Designing an antibody Fv against a BolA family regulator

The target is a BolA family transcriptional regulator from Pseudomonadota: MIDPEQIKGWIAESLACDHVQVDGDGHHFEAVIVSPAFRGKSRVQQHQLVYAALGERMRADIHALSMKTFTPEDWQQAGRG

The starting Fv, numbered sequentially along each chain, is: VH: QVQLTESGPGLVAPSQSLSITCTVSGFSLSKYHMHWVRQPPGKGLEWLVVISKKGNPYYNSALKSRLSISKDNSKSQVFLKMNSLQTDDTAMYYCARLSLSSYWGQGTTLTVSS VL: DIELTQSPATLSVTPGDSVSLSCRASQSVGIQLHWYQQKSHESPRLLIKYSDWSSSGIPSRFSGSGSGTDFTLSINSVETEDFGMYFCQQSSYTRWTFGGGTKLEIK

Modelled complex:
Amino acid sequence: MIDPEQIKGWIAESLACDHVQVDGDGHHFEAVIVSPAFRGKSRVQQHQLVYAALGERMRADIHALSMKTFTPEDWQQAGRG
Amino acid sequence: QVQLTESGPGLVAPSQSLSITCTVSGFSLSKYHMHWVRQPPGKGLEWLVVISKKGNPYYNSALKSRLSISKDNSKSQVFLKMNSLQTDDTAMYYCARLSLSSYWGQGTTLTVSS
Amino acid sequence: DIELTQSPATLSVTPGDSVSLSCRASQSVGIQLHWYQQKSHESPRLLIKYSDWSSSGIPSRFSGSGSGTDFTLSINSVETEDFGMYFCQQSSYTRWTFGGGTKLEIK
């Protein structure tokens, strides 16, 4: 069973992030990821960067990961800078 | 799994104080903010207070003078006190963990009546 | 404090109808607006967070939209289990607020 803090750490190891928040119950996880690496990328491409950062850790145990991705600029405009 | 359970006195006379306890399991209180929300019968939800994971409280401005929140991380308990109860404080009182995922207790009913 | 005004107060529909519920904030909350469902004798259930992000396990007929001050929860083809109360909630400011609610009831 995977702790949300483990997922946060794995993302932050491989992807430069201004902010990462992960929540879940050990089976279903939800994340907010803010990264300058998302600039100029589509939502699909941004999600793919997060999946790549998780790598082999995205086995069956993490397949239930829902995410919302932001550039730092979009995050400030979301009202929670 | 995440569970939250409220316990309180049920019936209280006006002018007295409420003390209710939220007992949690499946997570650490040091990692999550905790909220209290109430709902008078047949009415909407009213946010009361949050205690941050570090223990800092932030209160509903209209009720701040009557509310107090604290917690004991080692006992997995969050405590809500409300002073000077009136009949319009009659409500269901919920504790909740409200992050990207939402977990609520079943609520405990408080009736303020003579 | 930020006031959230929900309209209509009551919405009477037949199963199969599509509906939209409105939430208006007294000042901008960005996308920090969330939607809860509450059925009779149950605790609230988070449906939509950050305006348009469906919570885990929520049926696809529920969707959200909006930013700033005007927000909409849409239910495409209402089902009988959808009847109940719907509340919006903002988290843009430290002191959170809920809207007054919309009751979705069978016509």

All structures and binding changes here are computed predictions, not measurements.

Is the Fv predicted to bind better with VH S101R? Yes, better. In CDR-H3, serine offers only a backbone hydrogen bond to the target's D23. Arginine keeps it and adds salt bridges to D25 and E30, packing along D23 to D25, and a hydrogen bond to the H28 backbone. A long, positive side chain appears to suit this acidic patch. This candidate becomes the reference.

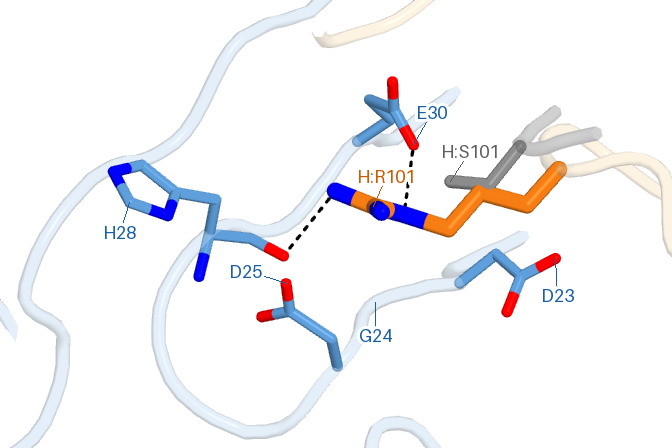
VH S101R beside D23, D25, H28 and E30, with the old side chain gray, the new one orange and target residues blue. The close-ups each come from a single predicted structure, whose polar contacts are dashed; the text counts only contacts that most of the models share.

Would you expect VL W53F to help the Fv engage the target? No, predicted engagement seems unaffected. Phenylalanine in CDR-L2 still lies against the target's V32, S66, M67 and K68, but gives up tryptophan's E30 contact and hydrogen bond to S66. New packing by VH L100, VL Y50 and VL S56 may compensate. The reference stays.

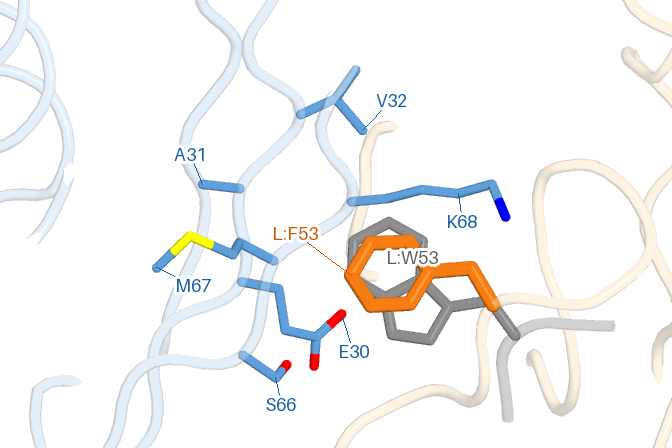
VL W53F with target residues V32, S66, M67 and K68.

Where does VL Q32F land relative to the reference? Above it, in the prediction. The CDR-L1 glutamine only grazes the target, whereas phenylalanine rests against its W75, A78, G79 and R80, and VL S91 gains a backbone hydrogen bond to R80. A flat ring probably covers this surface better. The swap is kept.

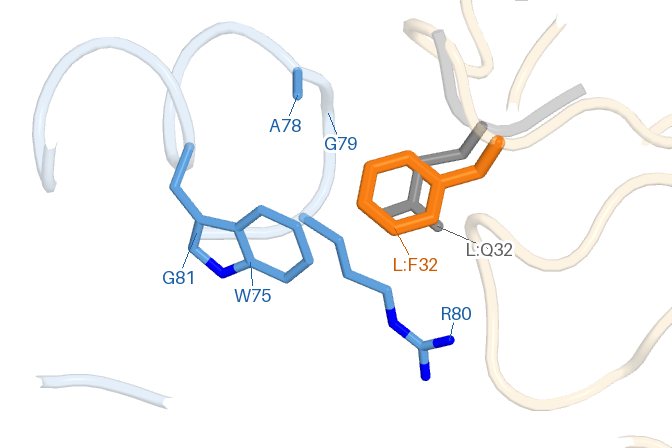
VL Q32F with target residues W75, A78, G79 and R80.

Does VH R101P improve predicted binding? No, it is far worse, and the model cannot place the Fv with confidence. Proline has no charge for the target's D25 and E30, lacks a backbone NH and constrains the loop, any of which could matter. Arginine stays.

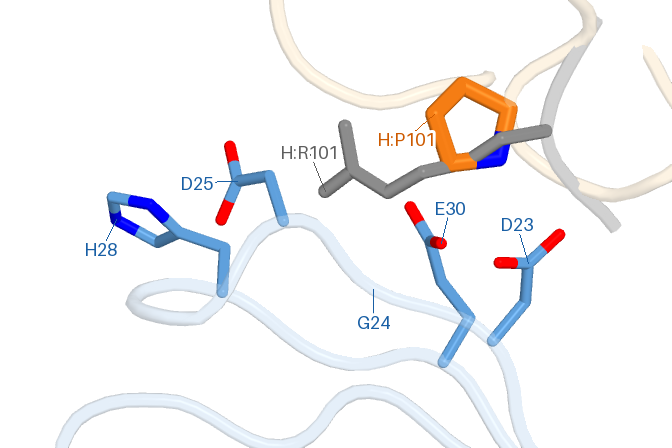
VH R101P, laid onto the earlier design's pose, with target residues D23, D25 and E30.

Should VL S92A help engagement? No, the modelled result is about the same. This CDR-L3 serine merely brushes the target's G79 and R80, and alanine makes no lasting contact, so there seems little to lose. The reference is unchanged.

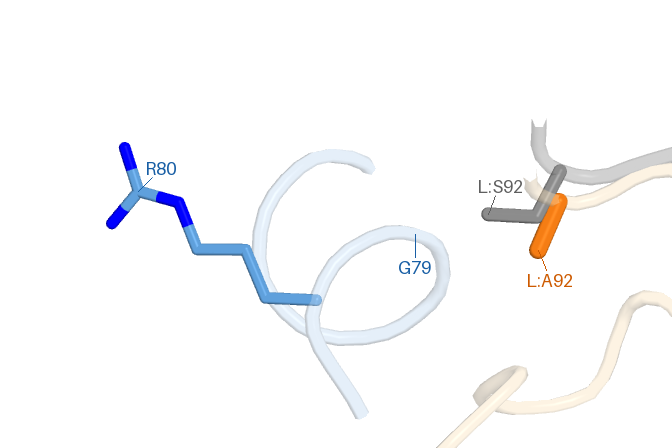
VL S92A with target residues G79 and R80.

Where does VL F32Y fall against the reference? Below it, as computed. Tyrosine keeps the packing on the target's W75, A78 and G79 but loses R80, and elsewhere VH K31 loses a salt bridge to D3. The added hydroxyl may fit poorly and shift the pose. Phenylalanine is retained.

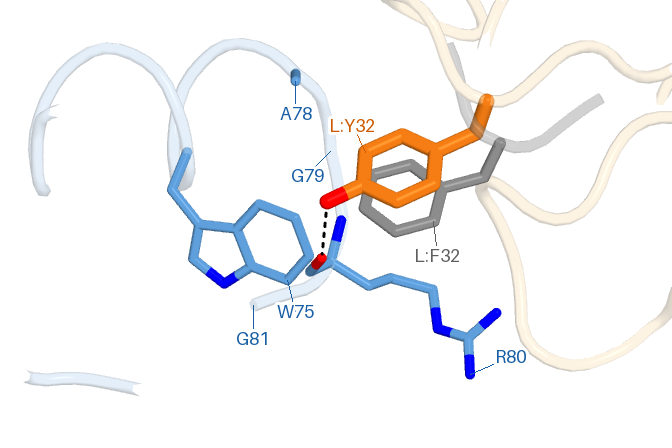
VL F32Y with target residues W75, A78, G79 and R80.

Is binding predicted to improve with VL I31E? Yes, it is better. Isoleucine in CDR-L1 contacts the target's F70 and A78. Glutamate lets go of A78 but stays against F70 and forms a salt bridge with K68. VL Y50 also gains contacts with V32, K68 and F70, while VL F32 loses G79. Pairing with the nearby lysine plausibly drives the gain, and this candidate is the new reference.

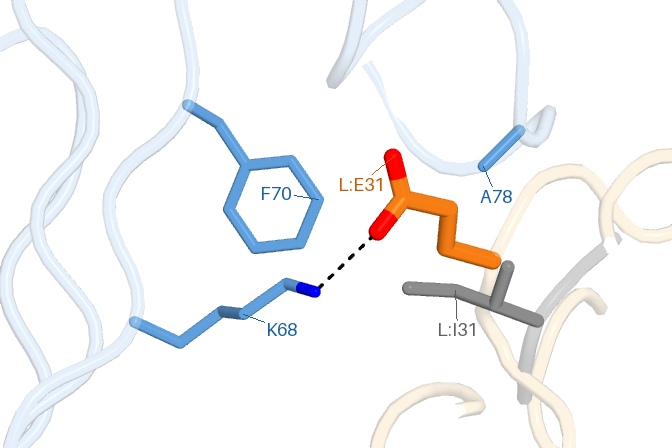
VL I31E with target residues K68, F70 and A78.

Would you expect VH R97K to help? No, engagement looks unaffected in the model. Both side chains form a salt bridge from CDR-H3 to the target's D23, which suggests that either positive group will do. VL S92 loses a hydrogen bond to the A78 backbone at no evident cost. The reference keeps arginine.

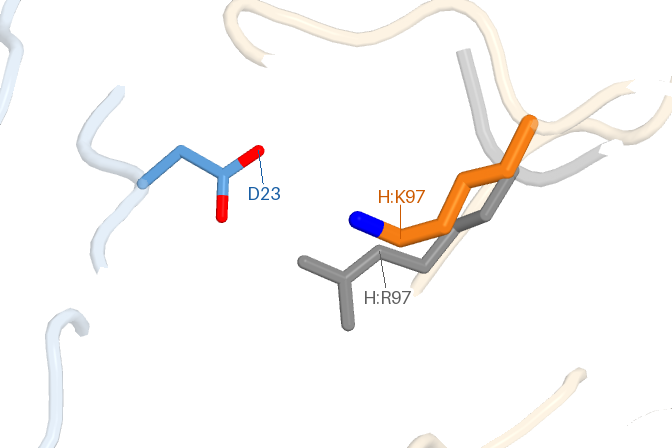
VH R97K with target residue D23.

Where does a candidate with both VH L100V and VH R101L land? Far below the reference, by prediction. The shorter valine still touches the target's Q21, D23 and E30 but no longer reaches A31 and V32. Leucine at VH 101 keeps the backbone bond to D23 but loses the salt bridges to D25 and E30 and the bond to H28. Either swap could be costly, and their effects cannot be separated. Neither is kept.

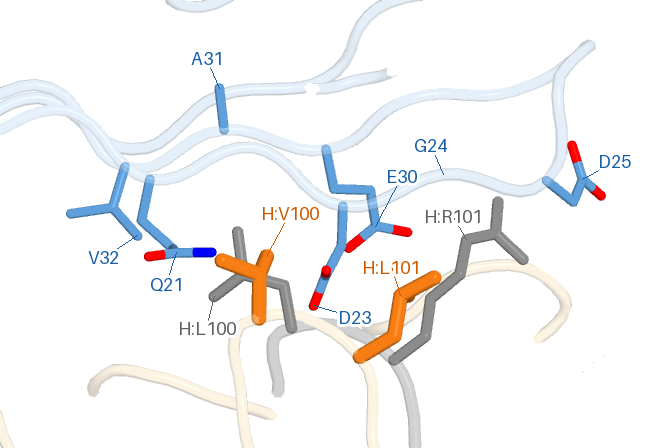
VH L100V and VH R101L with target residues Q21, D23, D25, E30, A31 and V32.

Does the model favor binding with VL W53R? No, it is far worse, with no reliable bound arrangement. Tryptophan covers the target's E30 to V32 and S66 to K68. Since phenylalanine was tolerated, this spot probably wants a hydrophobic ring, and a positive charge beside K68 may add repulsion. The swap is dropped.

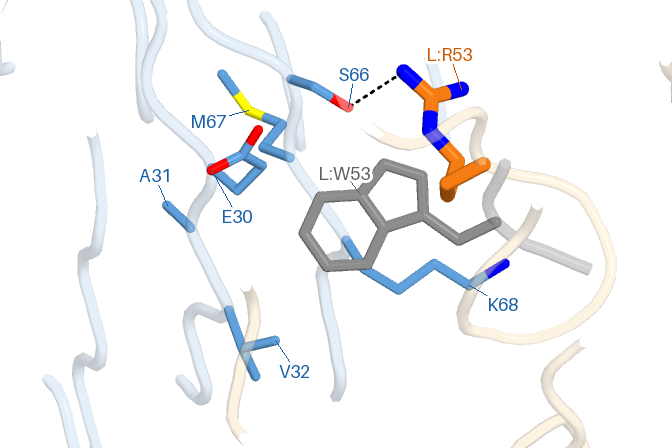
VL W53R with target residues E30, V32, S66, M67 and K68.

Should VL F32H together with VL W53F help engagement? Yes, the pair is predicted to help. Histidine gives up phenylalanine's contact with the target's A78, but stays against W75 and hydrogen bonds to its backbone. VL F53 holds V32 and S66 to K68, losing E30, A31 and the S66 hydrogen bond. VH L100 gains V22 and VL Y50 gains W75, while VL S92 loses its bond to A78. VL W53F alone was neutral on an earlier reference, but histidine is never tried alone, so the credit belongs to the pair. Both swaps enter the reference.

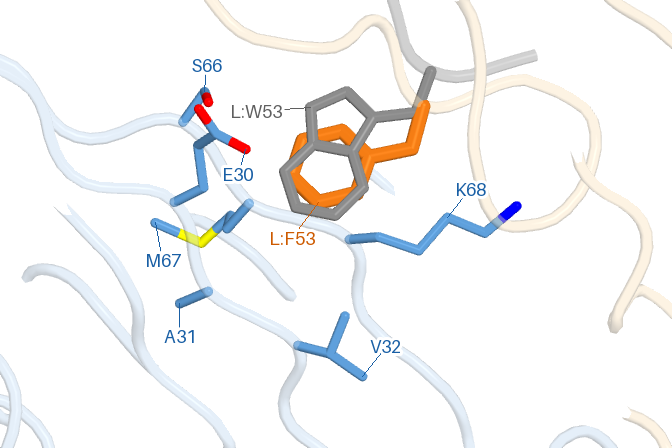
VL W53F with target residues E30, A31, V32, S66, M67 and K68.

Where does VL S92A land against this updated reference? On par, according to the prediction. Serine skims the target's A78 and alanine skims Q77, so the position again looks peripheral. Serine stays.

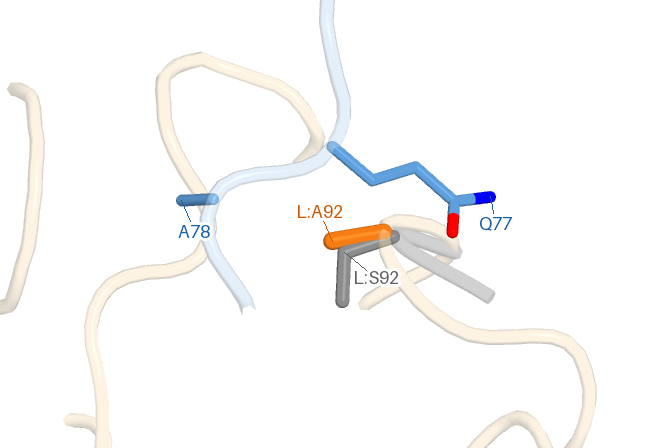
VL S92A with target residues Q77 and A78.

Is the Fv expected to bind better with VL Y50E? No, far worse, and its position on the target becomes uncertain. The CDR-L2 tyrosine lies against the target's V32, F70 and W75 and makes a backbone hydrogen bond with K68. Glutamate likely fails because it puts a charge where a ring covered hydrophobic side chains. The reference stands.

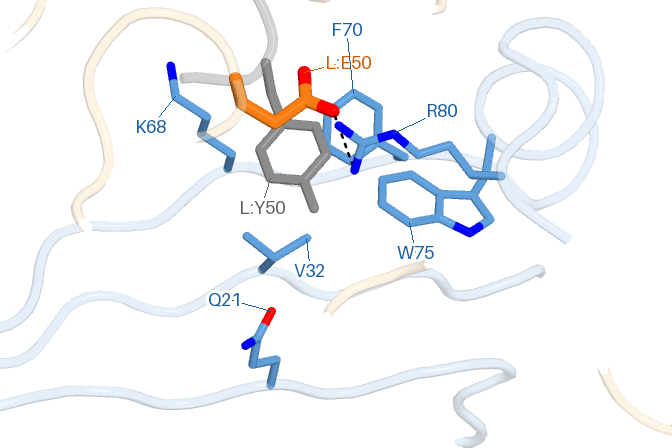
VL Y50E with target residues V32, K68, F70 and W75.

Would VH K31R help the Fv engage? No, computed engagement is about the same. The CDR-H1 lysine has no persistent contact in this reference, while arginine reaches the target's D3 for a salt bridge. An exposed ion pair at the rim may be worth little. The swap is not adopted.

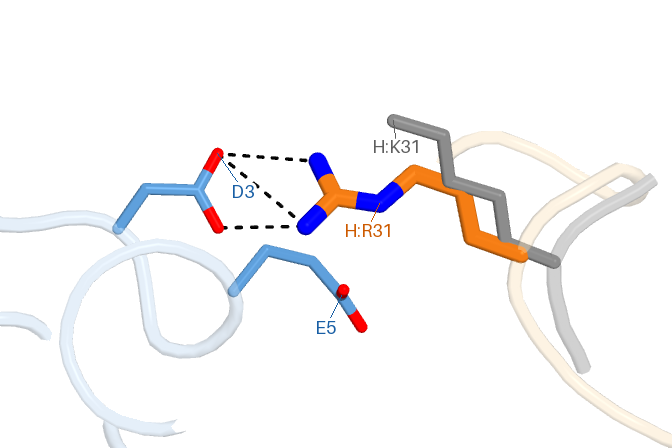
VH K31R with target residues D3 and E5.

Where does VL S91D sit relative to the reference? Level with it, in the model. Neither serine nor aspartate at this CDR-L3 position holds a contact with the target. The target's R80 is nearby, but no salt bridge forms. The reference is unchanged.

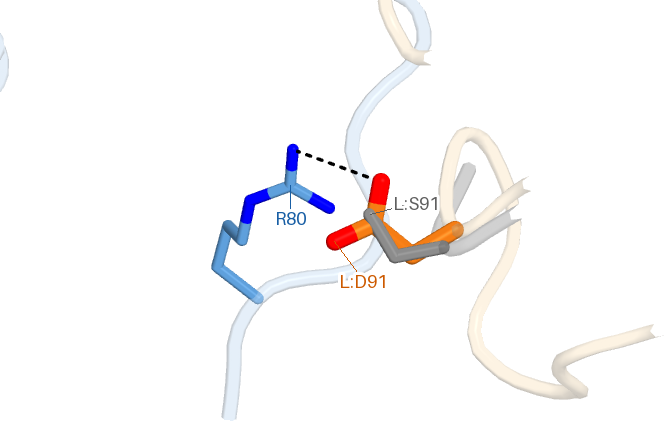
VL S91D with target residue R80.

Does combining VH K31R and VL S92A improve predicted binding? No, it is about the same. Arginine again pairs with the target's D3, and alanine rests on A78, which serine only grazed. These swaps were neutral separately, and their extra contacts bring no clear gain together. Neither is carried forward.

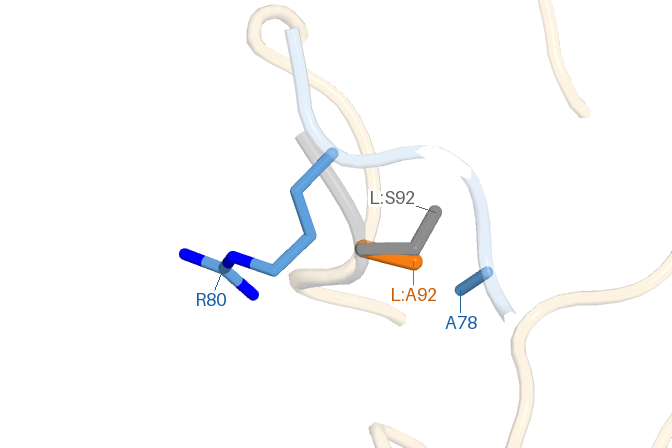
VL S92A with target residues A78 and R80.

Would you expect VH L100N to help? No, it is predicted to hinder engagement severely. Leucine spans the target's Q21 to D23 and E30 to V32. Asparagine hydrogen bonds to the E30 backbone but packs only on Q21 and D23. Its neighbors suffer too: VH S99 loses its bond to Q21, and VH R101 loses its D23 backbone bond and D25 packing. VL H32 picks up A78, which evidently does not compensate. Leucine's hydrophobic bulk seems to seat the whole loop, and it stays.

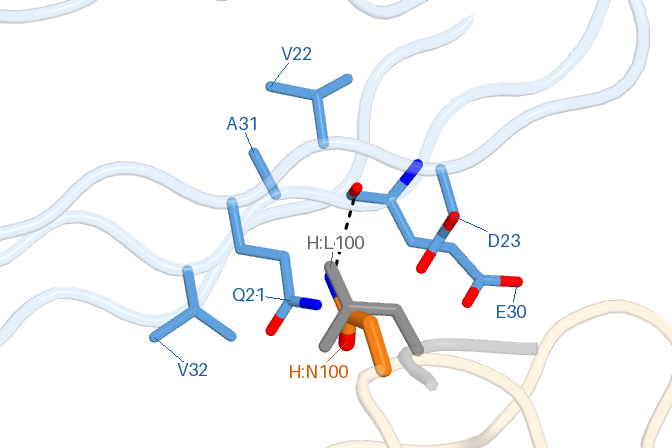
VH L100N with target residues Q21, V22, D23, E30, A31 and V32.

Where does VH R97G land? Below the reference, as modelled. Glycine forfeits the salt bridge to the target's D23, although VH Y32 gains a hydrogen bond there. VH R101 also loses its salt bridges to D25 and E30. Since lysine was tolerated, a long, positive side chain at VH 97 may both pair with D23 and steady the loop. Arginine is retained.

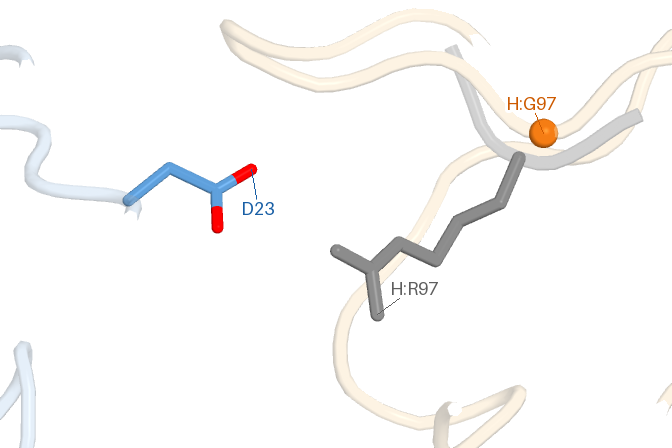
VH R97G with target residue D23.

The best design overall carries VH S101R and VL I31E, Q32H and W53F. It is predicted to bind far better than the starting Fv, with a confidently modelled interface.

Its sequence is: VH: QVQLTESGPGLVAPSQSLSITCTVSGFSLSKYHMHWVRQPPGKGLEWLVVISKKGNPYYNSALKSRLSISKDNSKSQVFLKMNSLQTDDTAMYYCARLSLRSYWGQGTTLTVSS VL: DIELTQSPATLSVTPGDSVSLSCRASQSVGEHLHWYQQKSHESPRLLIKYSDFSSSGIPSRFSGSGSGTDFTLSINSVETEDFGMYFCQQSSYTRWTFGGGTKLEIK

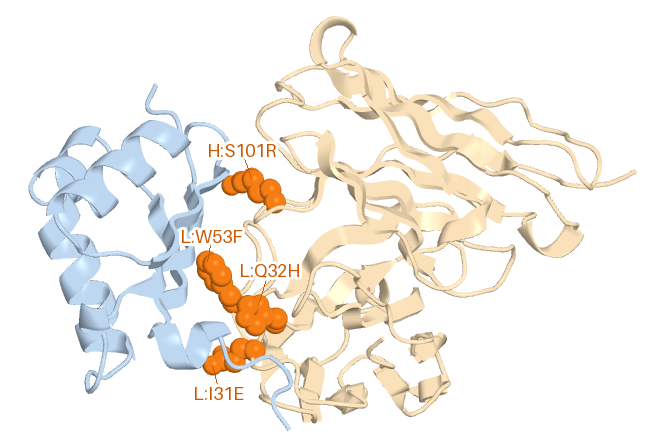
The final complex, with the target pale blue, the Fv pale orange and side chains that differ from the start as orange spheres.

Against this target, the predictions favor a CDR-H3 that meets the acidic patch with positive charge: arginine or lysine at VH 97 for D23, and arginine at VH 101 for D25 and E30. Between them, they favor leucine at VH 100, lying across the target's strands around V22 and V32.

On VL, they favor aromatic cover, with tyrosine at 50 against the target's V32, F70 and W75, and phenylalanine or tryptophan at 53 against V32 and S66 to K68. Glutamate at VL 31 suits the target's K68, which also pairs with the unvaried VL D52. VL 32 prefers a compact ring beside W75, either phenylalanine or, in combination with VL F53, histidine.

The predictions disfavor glycine at VH 97, asparagine at VH 100, proline at VH 101 and the VH V100 and L101 pair. They also count against tyrosine at VL 32, glutamate at VL 50 and arginine at VL 53. The swaps tried at VH 31, VL 91 and VL 92 make little predicted difference, even when they add a contact.